# Mutating a minibinder against a YgiT-type zinc finger

Our target is a bacterial YgiT-type zinc finger: MLVDQLDEIVCDACSYPQARIRLMTRTYGRGEDLLVVENVPVISCPHCGTSYLTAETMRKLDYIKQERKALTVTRPVKVAAFS

Our starting binder is: GGDDFSYNGLWLKVLLKRKGKKKDYIMLTEARLPDDPSEKEMEKAIKLLAKFAKRLKKGKKVKVTANVDTNADVSENTKKLLKKGLKKLEKALN

In silico complex, binder last:
């Protein structure tokens, strides 16, 4: 199983030892300036219900936003208008 | 999955920063609001975030900042609710 102990950490809110790391997609901006960041690790504690990001994750997101030209690929996206 | 991030999501965010340094973030906690939330829904989200942030802050020398993040247009009424809610949240946590 490639998904193992690396997906579990100690919860910073309540100290529960098996908080989960969930990989989520985040978007910034909209229209032609839309930036999609995949596989963002979000910590989610099943014991206390707290969900949060670490400083390391936040710094990486800031870095990706700053260097988006060098760090991203462009993919076609289908867009529909609800009207 | 119940934890999917919406393209047009409206998110309240609480950032925990080390005192004395502006960009020394420790953690971020956040909660999603419905689009165009009621006052009741706003109050519920604020209470939840305050609970999480207090637990994350416990025993740490941190300053708390509250923000909103969205990639959709928000109504003027929603903007007013957000401004009031963010101010209340920061006051409660500092």
């Amino acid at each position: 199983m490639l998904v193992d102990q690396l997906d579990e950490i100690v919860c910073d809110a309540c100290s529960y030892p098996q908080a989960r790391i969930r990989l989520m997609t985040r978007t910034y901006g909209r229209g032609e300036d839309l930036l999609v960041v995949e596989n963002v690790p979000v910590i989610s504690c099943p014991h206390c219900g707290t969900s949060y990001l670490t400083a390391e994750t936040m710094r990486k997101l800031d870095y990706i936003k700053q260097e988006r030209k060098a760090l991203t690929v462009t993919r076609p996206v289908k867009v529909a208008a609800f009207s | 999955g119940g934890d999917d991030f919406s393209y047009n999501g409206l998110w309240l965010k609480v950032l925990l920063k080390r005192k004395g340094k502006k960009k020394d973030y420790i953690m971020l906690t956040e909660a999603r609001l419905p689009d165009d939330p009621s006052e009741k829904e706003m109050e519920k989200a604020i209470k939840l975030l305050a609970k999480f942030a207090k637990r994350l802050k416990k025993g740490k020398k941190v300053k708390v900042t509250a923000n909103v993040d969205t990639n959709a247009d928000v109504s003027e009424n929603t903007k007013k609710l957000l401004k009031k809610g963010l101010k209340k949240l920061e006051k409660a946590l500092n």

Every structure and outcome you will meet here comes from computation, not from experiment.

## Aspartate in place of Phe5, tyrosine in place of Leu28, alanine in place of Thr29

Modeling suggests that these mutations loosen binding relative to the start, which remains our running best. Originally, binder Phe5 rests on target Thr25, Leu28 on target Leu53 and Met58, and Thr29 hydrogen-bonds to the backbone of target Ser51. The mutant cannot be placed reliably, so we cannot tell which change matters.

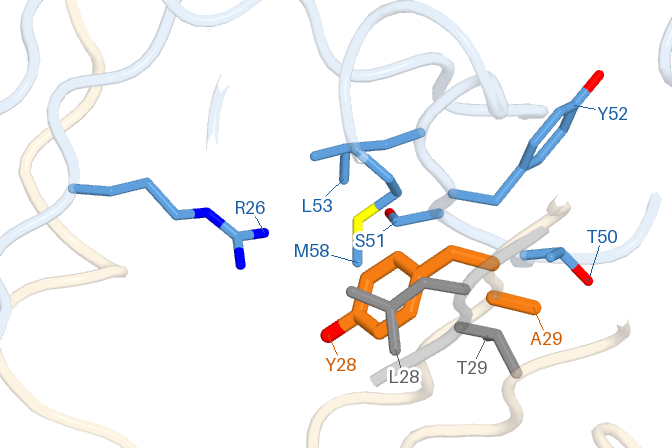
Tyrosine in place of Leu28 and alanine in place of Thr29, old side chains gray and new orange, with target residues including Ser51, Leu53 and Met58 in blue. Here and below, any dashes link polar atoms that lie close in one sampled model; a bond that most other predictions lack is treated as absent in the text.

## Aspartate in place of Phe5, isoleucine in place of Thr29, alanine in place of Phe52

This combination is expected to strengthen the complex, and becomes the running best. Binder Asp5 and Ile29 only graze the target, while Ala52 keeps phenylalanine's contact with target Thr50 but not Gly49. Elsewhere, binder Tyr25 gains packing against target Ala55 and Arg59. Perhaps shedding bulky rings lets the binder settle differently, though no single mutation can take the credit.

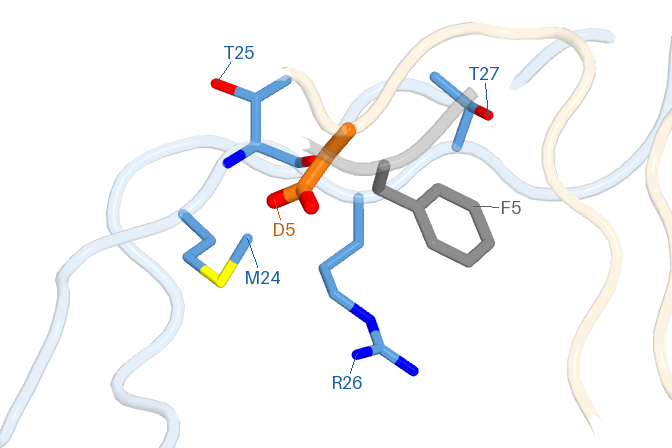
Aspartate in place of Phe5, with target Thr25, Arg26 and Thr27.

## Glutamate in place of Ile26

Here is the binder carrying glutamate at 26, predicted to bind far less well than the running best. Ile26, on the binder's second strand, only brushes target Thr54 and Ala55, yet the mutant has no dependable pose. Isoleucine favors strands, so its value may lie in holding the backbone in shape.

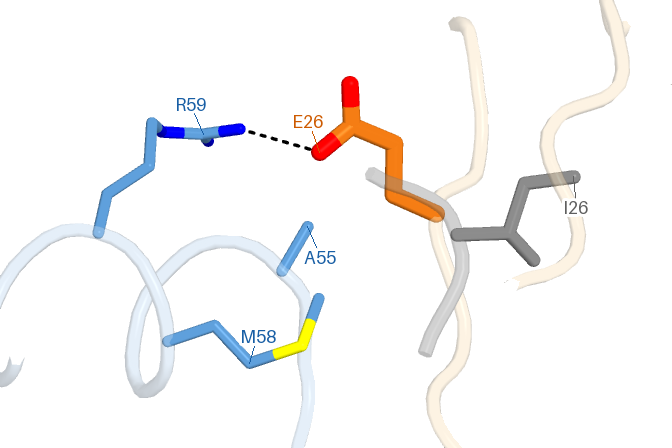
Glutamate in place of Ile26, with target Ala55, Met58 and Arg59.

## Glutamine in place of Trp11, tyrosine in place of Leu28

For this mutant, computed affinity declines sharply. Binder Leu28 pairs its backbone with target Leu53 and lies against target Met58, whereas binder Trp11 makes no lasting contact. With both replaced, no convincing complex emerges. Tyrosine may be too bulky here, or losing tryptophan may unsettle the binder's fold.

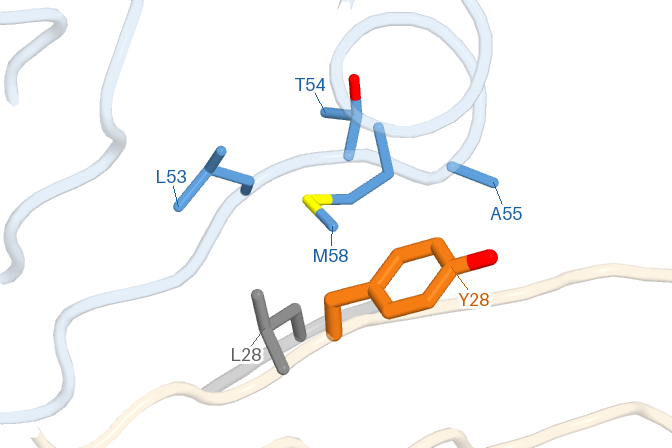
Tyrosine in place of Leu28, with target Leu53 and Met58.

## Phenylalanine in place of Tyr25

Phenylalanine at 25 leaves us with a weaker predicted binder. The binder's loop tyrosine lies against target Ala55, Met58, Arg59 and Asp62, hydrogen-bonding to that aspartate. The mutant's placement is uncertain, but since only a hydroxyl is removed, that bond probably matters.

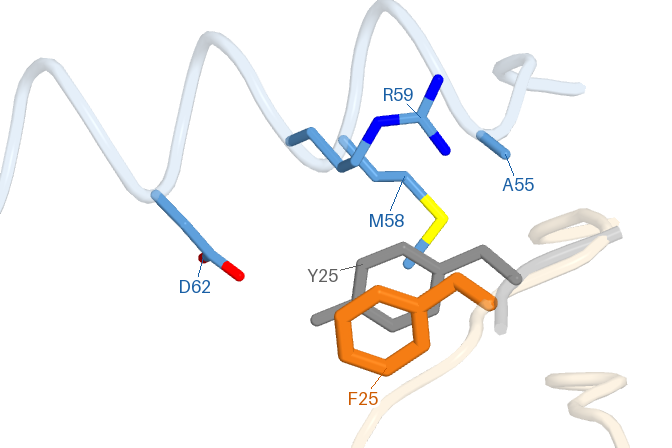
Phenylalanine in place of Tyr25, with target Ala55, Met58, Arg59 and Asp62.

## Glutamate in place of Arg55, methionine in place of Asn71

By the calculations, this pair appears neutral, and the running best stands. Binder position 55 only skims target Ala13 with either charge. Binder Met71 gives up asparagine's hydrogen bond to the backbone of target Gly29. Neither position seems to contribute much in this pose.

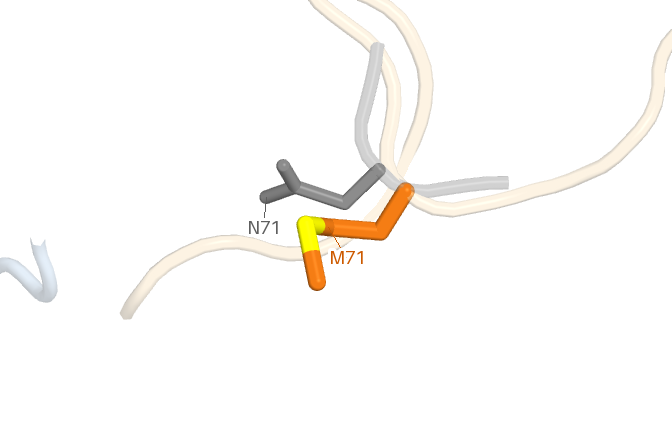
Methionine in place of Asn71, with the old binder overlaid on the new pose and no target residue near enough to draw.

## Histidine in place of Tyr7, isoleucine in place of Leu28, threonine in place of Leu48

The model suggests that these mutations greatly loosen binding. Beforehand, binder Tyr7 brushes target Thr27, Leu28 meets target Leu53 and Met58, and Leu48 rests on target Gly49. Afterward, we have no trustworthy pose. Threonine may suit the binder's first helix poorly, but either companion mutation could be responsible.

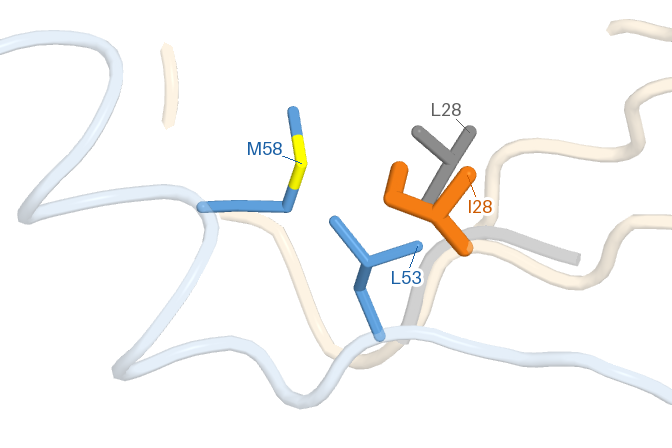
Isoleucine in place of Leu28, with target Leu53 and Met58.

## Lysine in place of Leu28, isoleucine in place of Leu56

Note that this pair is expected to strengthen the complex greatly, so we carry both forward. Binder Lys28 keeps the backbone bond to target Leu53 and the packing on target Met58, plausibly through its long hydrocarbon stem. Binder Ile56 touches target Asp12 and Ala13 more lightly than leucine does. These contacts do not explain the gain.

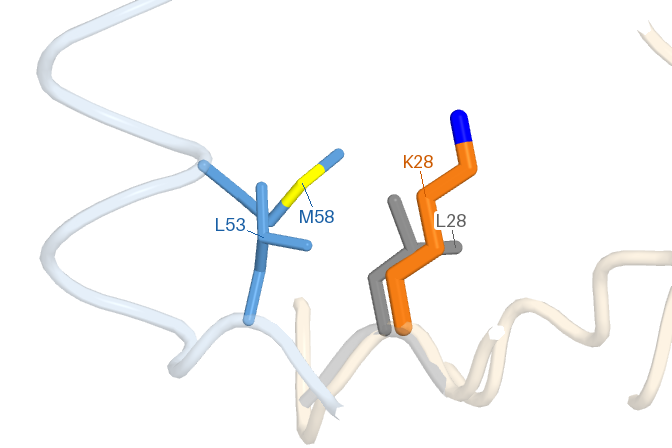
Lysine in place of Leu28, with target Leu53 and Met58.

## Lysine in place of Ala31

Here the binder carries lysine at 31, and far outperforms the running best in predicted binding, so it takes over. Where alanine has no stable contact, lysine hydrogen-bonds to the backbone of target Cys48. The pose shifts, bringing binder Leu15 onto target Met58 and binder Leu48 onto target Ala13 and Cys48. The long amine-tipped side chain may anchor this end of the strand.

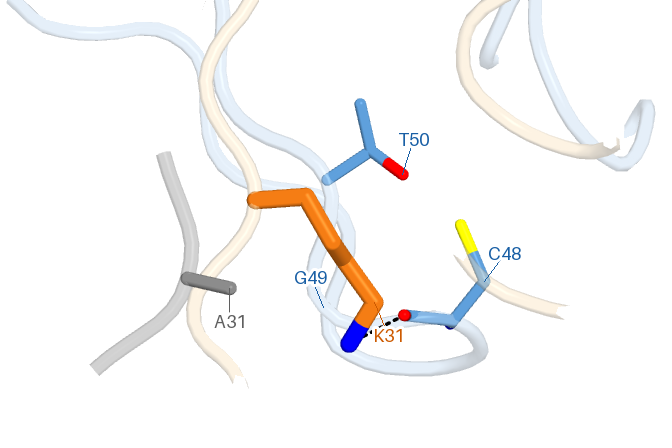
Lysine in place of Ala31, with target Cys48, Gly49 and Thr50.

## Histidine in place of Ser6, tyrosine in place of Ala52

For this mutant, modeled affinity falls steeply. Binder His6 gains a hydrogen bond to target Arg26 that serine lacks. But where binder Ala52 nestles against target Asp12, Ala13 and Tyr52, tyrosine meets target Ala13 and Cys48, and packing by binder Leu15 and Ile29 is lost. The large ring may wedge the surfaces apart.

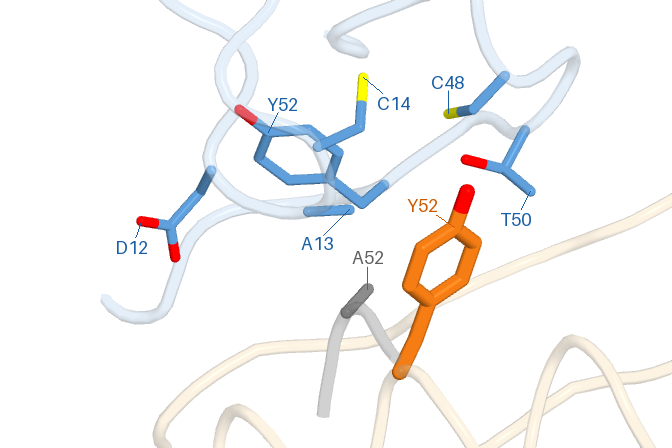
Tyrosine in place of Ala52, with target Asp12, Ala13, Cys48 and Tyr52.

## Glutamine in place of Leu15, glutamine in place of Glu30, tyrosine in place of Leu48

These mutations leave a much weaker binder in the prediction. Binder Gln15 still meets target Met58, and binder Tyr48 keeps target Cys48 but loses Ala13. Binder Gln30 trades a salt bridge with target Arg26 for a hydrogen bond. Losing that charge attraction is a plausible cause, though it is not tested alone.

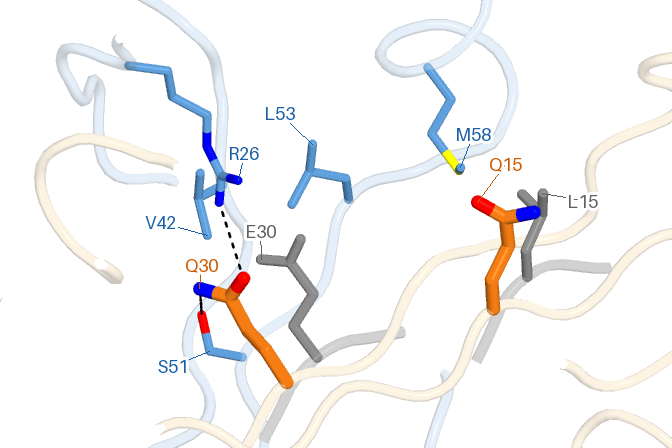
Glutamine in place of both Glu30 and Leu15, with target Arg26, Ser51, Leu53 and Met58.

## Alanine in place of Met27, tyrosine in place of Ile29, asparagine in place of Lys31

Computationally, this trio appears to compromise binding severely. Binder Ala27 loses methionine's packing on target Tyr52, although binder Tyr29 keeps isoleucine's contact there. Binder Asn31 bonds to target Thr50 instead of Cys48. The shorter side chains at 27 and 31 may simply lack reach.

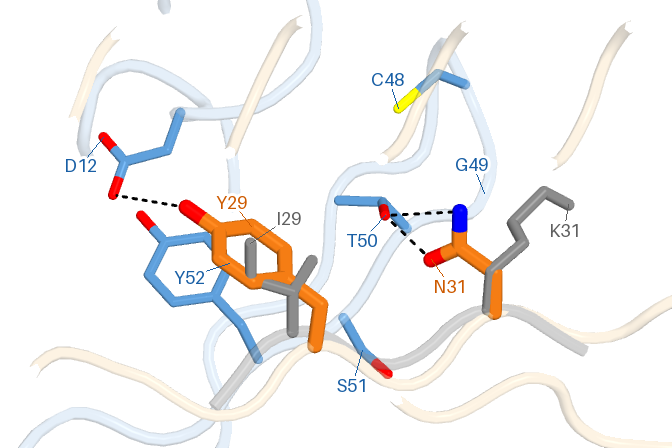
Tyrosine in place of Ile29 and asparagine in place of Lys31, with target Cys48, Thr50 and Tyr52.

## Phenylalanine in place of Asp4

The modeled complex suggests that phenylalanine at 4 leaves binding about the same, so we keep aspartate. This binder loop residue swaps packing on target Tyr28 for packing on target Thr27, apparently an even trade despite very different chemistry.

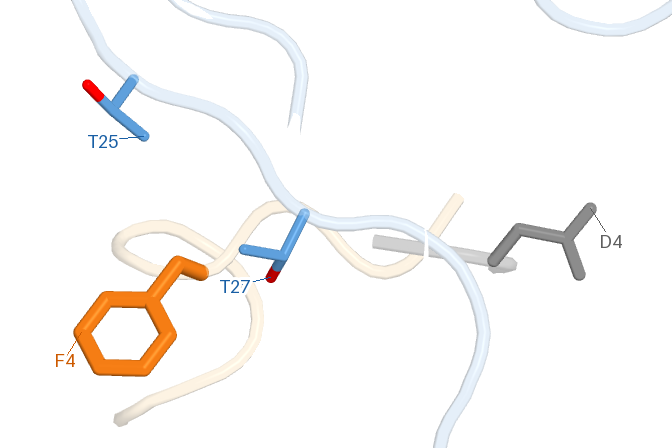
Phenylalanine in place of Asp4, with target Thr25 and Thr27 and the old binder overlaid on the new pose.

## Methionine in place of Asp5, serine in place of Glu30, serine in place of Lys31

These mutations are expected to weaken the complex substantially. Binder Asp5 and Glu30 both form salt bridges with target Arg26, and both bridges vanish, along with binder Lys31's bond to target Cys48. Binder Ser30 retains the backbone bond to target Ser51, suggesting that strand pairing needs support from side chains.

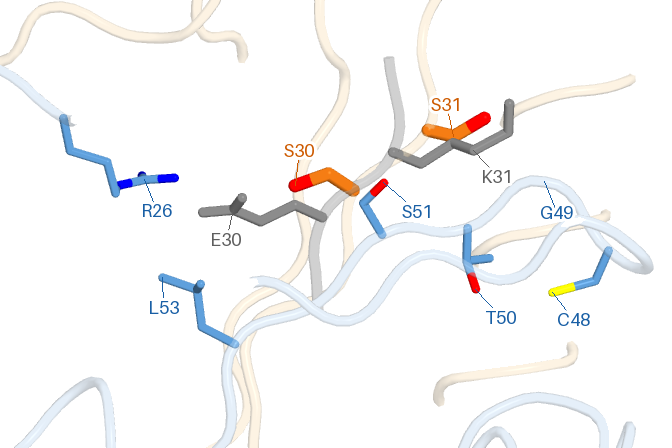
Serine in place of both Glu30 and Lys31, with target Arg26, Cys48 and Ser51.

## Aspartate in place of Ser6, glutamate in place of Ile26, arginine in place of Lys31

Here we have a mutant that falls far short of the running best in computed binding. Binder Arg31 preserves the bond to target Cys48, while binder Asp6 loses only a glancing contact with target Thr27. Binder Glu26 loses the backbone bond to target Ala55, and its earlier showing alone makes it the likeliest cause.

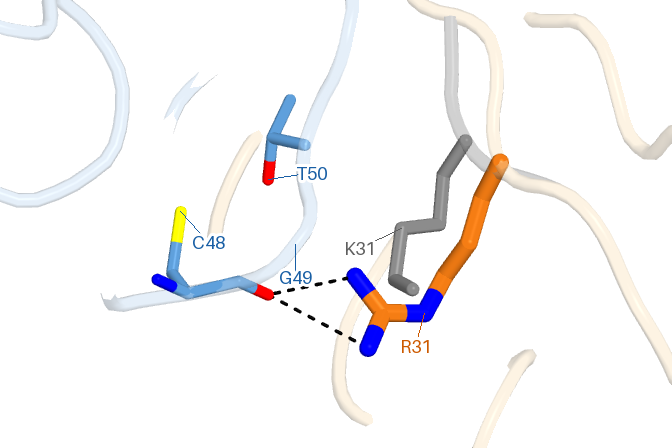
Arginine in place of Lys31, with target Cys48, Gly49 and Thr50.

## Leucine in place of Asp5

For the leucine mutant, predicted affinity holds steady, and aspartate stays. Binder Asp5 forms a salt bridge with target Arg26 and a hydrogen bond with target Tyr28, while leucine merely grazes target Thr27. Those polar contacts may barely repay the cost of shedding water.

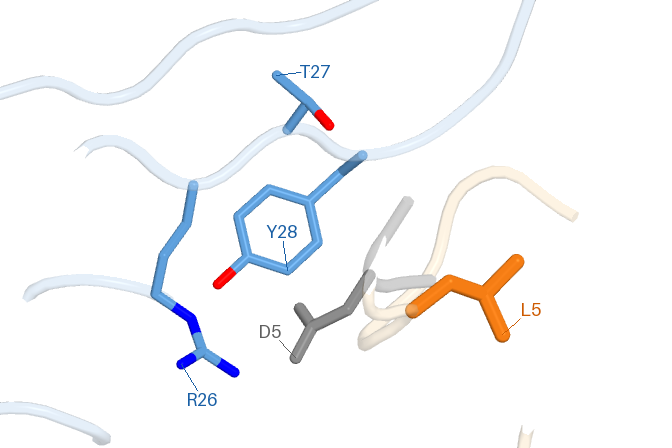
Leucine in place of Asp5, with target Arg26, Thr27 and Tyr28.

## Lysine in place of Leu48

Lysine at 48 leaves the binder weaker in the model. From the binder's helix, leucine presses against target Ala13 and Cys48, whereas lysine scarcely reaches that cysteine. This patch seems to prefer a nonpolar partner.

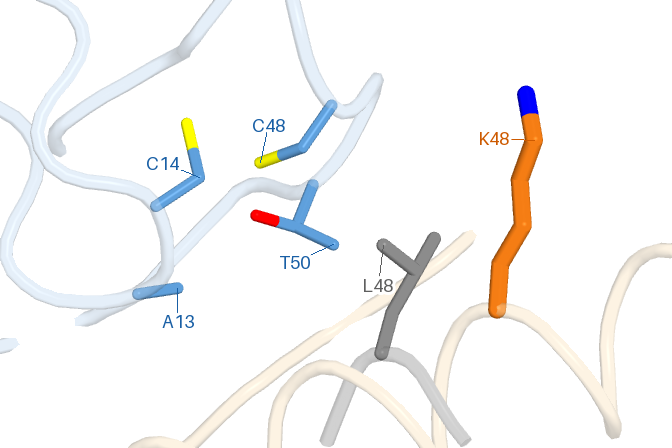
Lysine in place of Leu48, with target Ala13, Cys14, Cys48 and Thr50.

## Valine in place of Ile26, arginine in place of Lys28, glutamate in place of Lys31

In the calculations, these mutations appear to compromise binding heavily. Binder Arg28 retains lysine's contacts, but binder Val26 loses the backbone bond to target Ala55. Binder Glu31 loses the bond to target Cys48, presumably because a carboxylate cannot donate a hydrogen bond. Either loss could contribute.

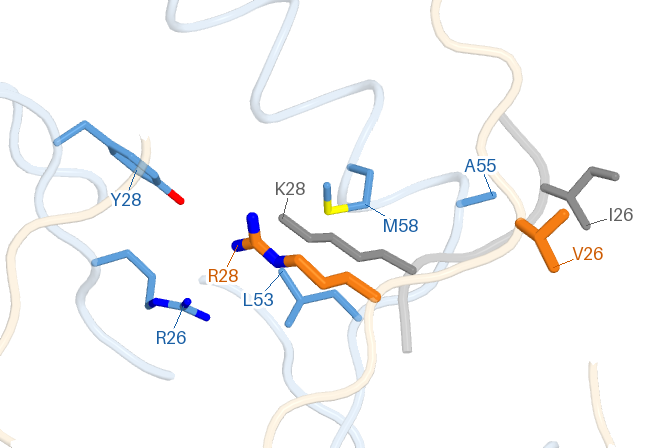
Arginine in place of Lys28 and valine in place of Ile26, with target Arg26, Leu53, Ala55 and Met58.

## The mutations carried forward

Our overall best carries Asp5, Lys28, Ile29, Lys31, Ala52 and Ile56. Its interface is modeled with confidence, and it is predicted to bind far better than the start.

Its sequence is: GGDDDSYNGLWLKVLLKRKGKKKDYIMKIEKRLPDDPSEKEMEKAIKLLAKAAKRIKKGKKVKVTANVDTNADVSENTKKLLKKGLKKLEKALN

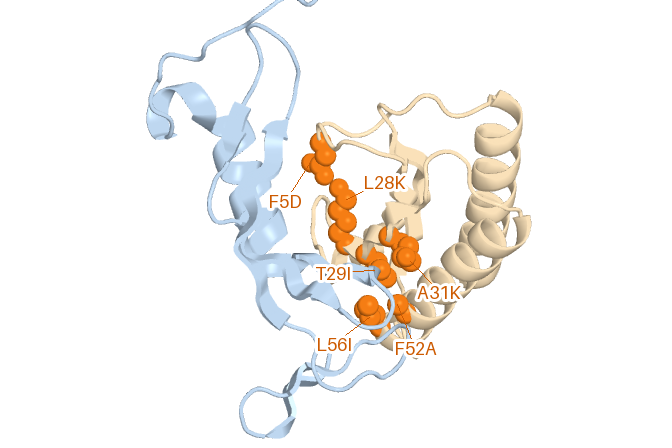
The whole final complex, target pale blue and binder pale orange, with side chains that differ from the start as orange spheres.

So what does this target want? The predictions favor a binder strand whose positions 26, 28 and 30 pair with the backbone of target Ala55, Leu53 and Ser51. Along it, the clearest preferences are isoleucine at 26 and a long hydrogen-bond donor, lysine, at 31. Combined mutations also point to lysine at 28, glutamate at 30 facing target Arg26, and nonpolar side chains at 27 and 29 against target Tyr52.

Around that strand, they favor binder Tyr25 with its hydroxyl toward target Asp62, a nonpolar leucine at 48, and probably a small residue at 52. Binder positions 4 and 5 look tolerant. The predictions argue against glutamate at 26, phenylalanine at 25 and lysine at 48 and, less certainly, against aromatic bulk at 28 or 52 and short or acidic side chains at 31.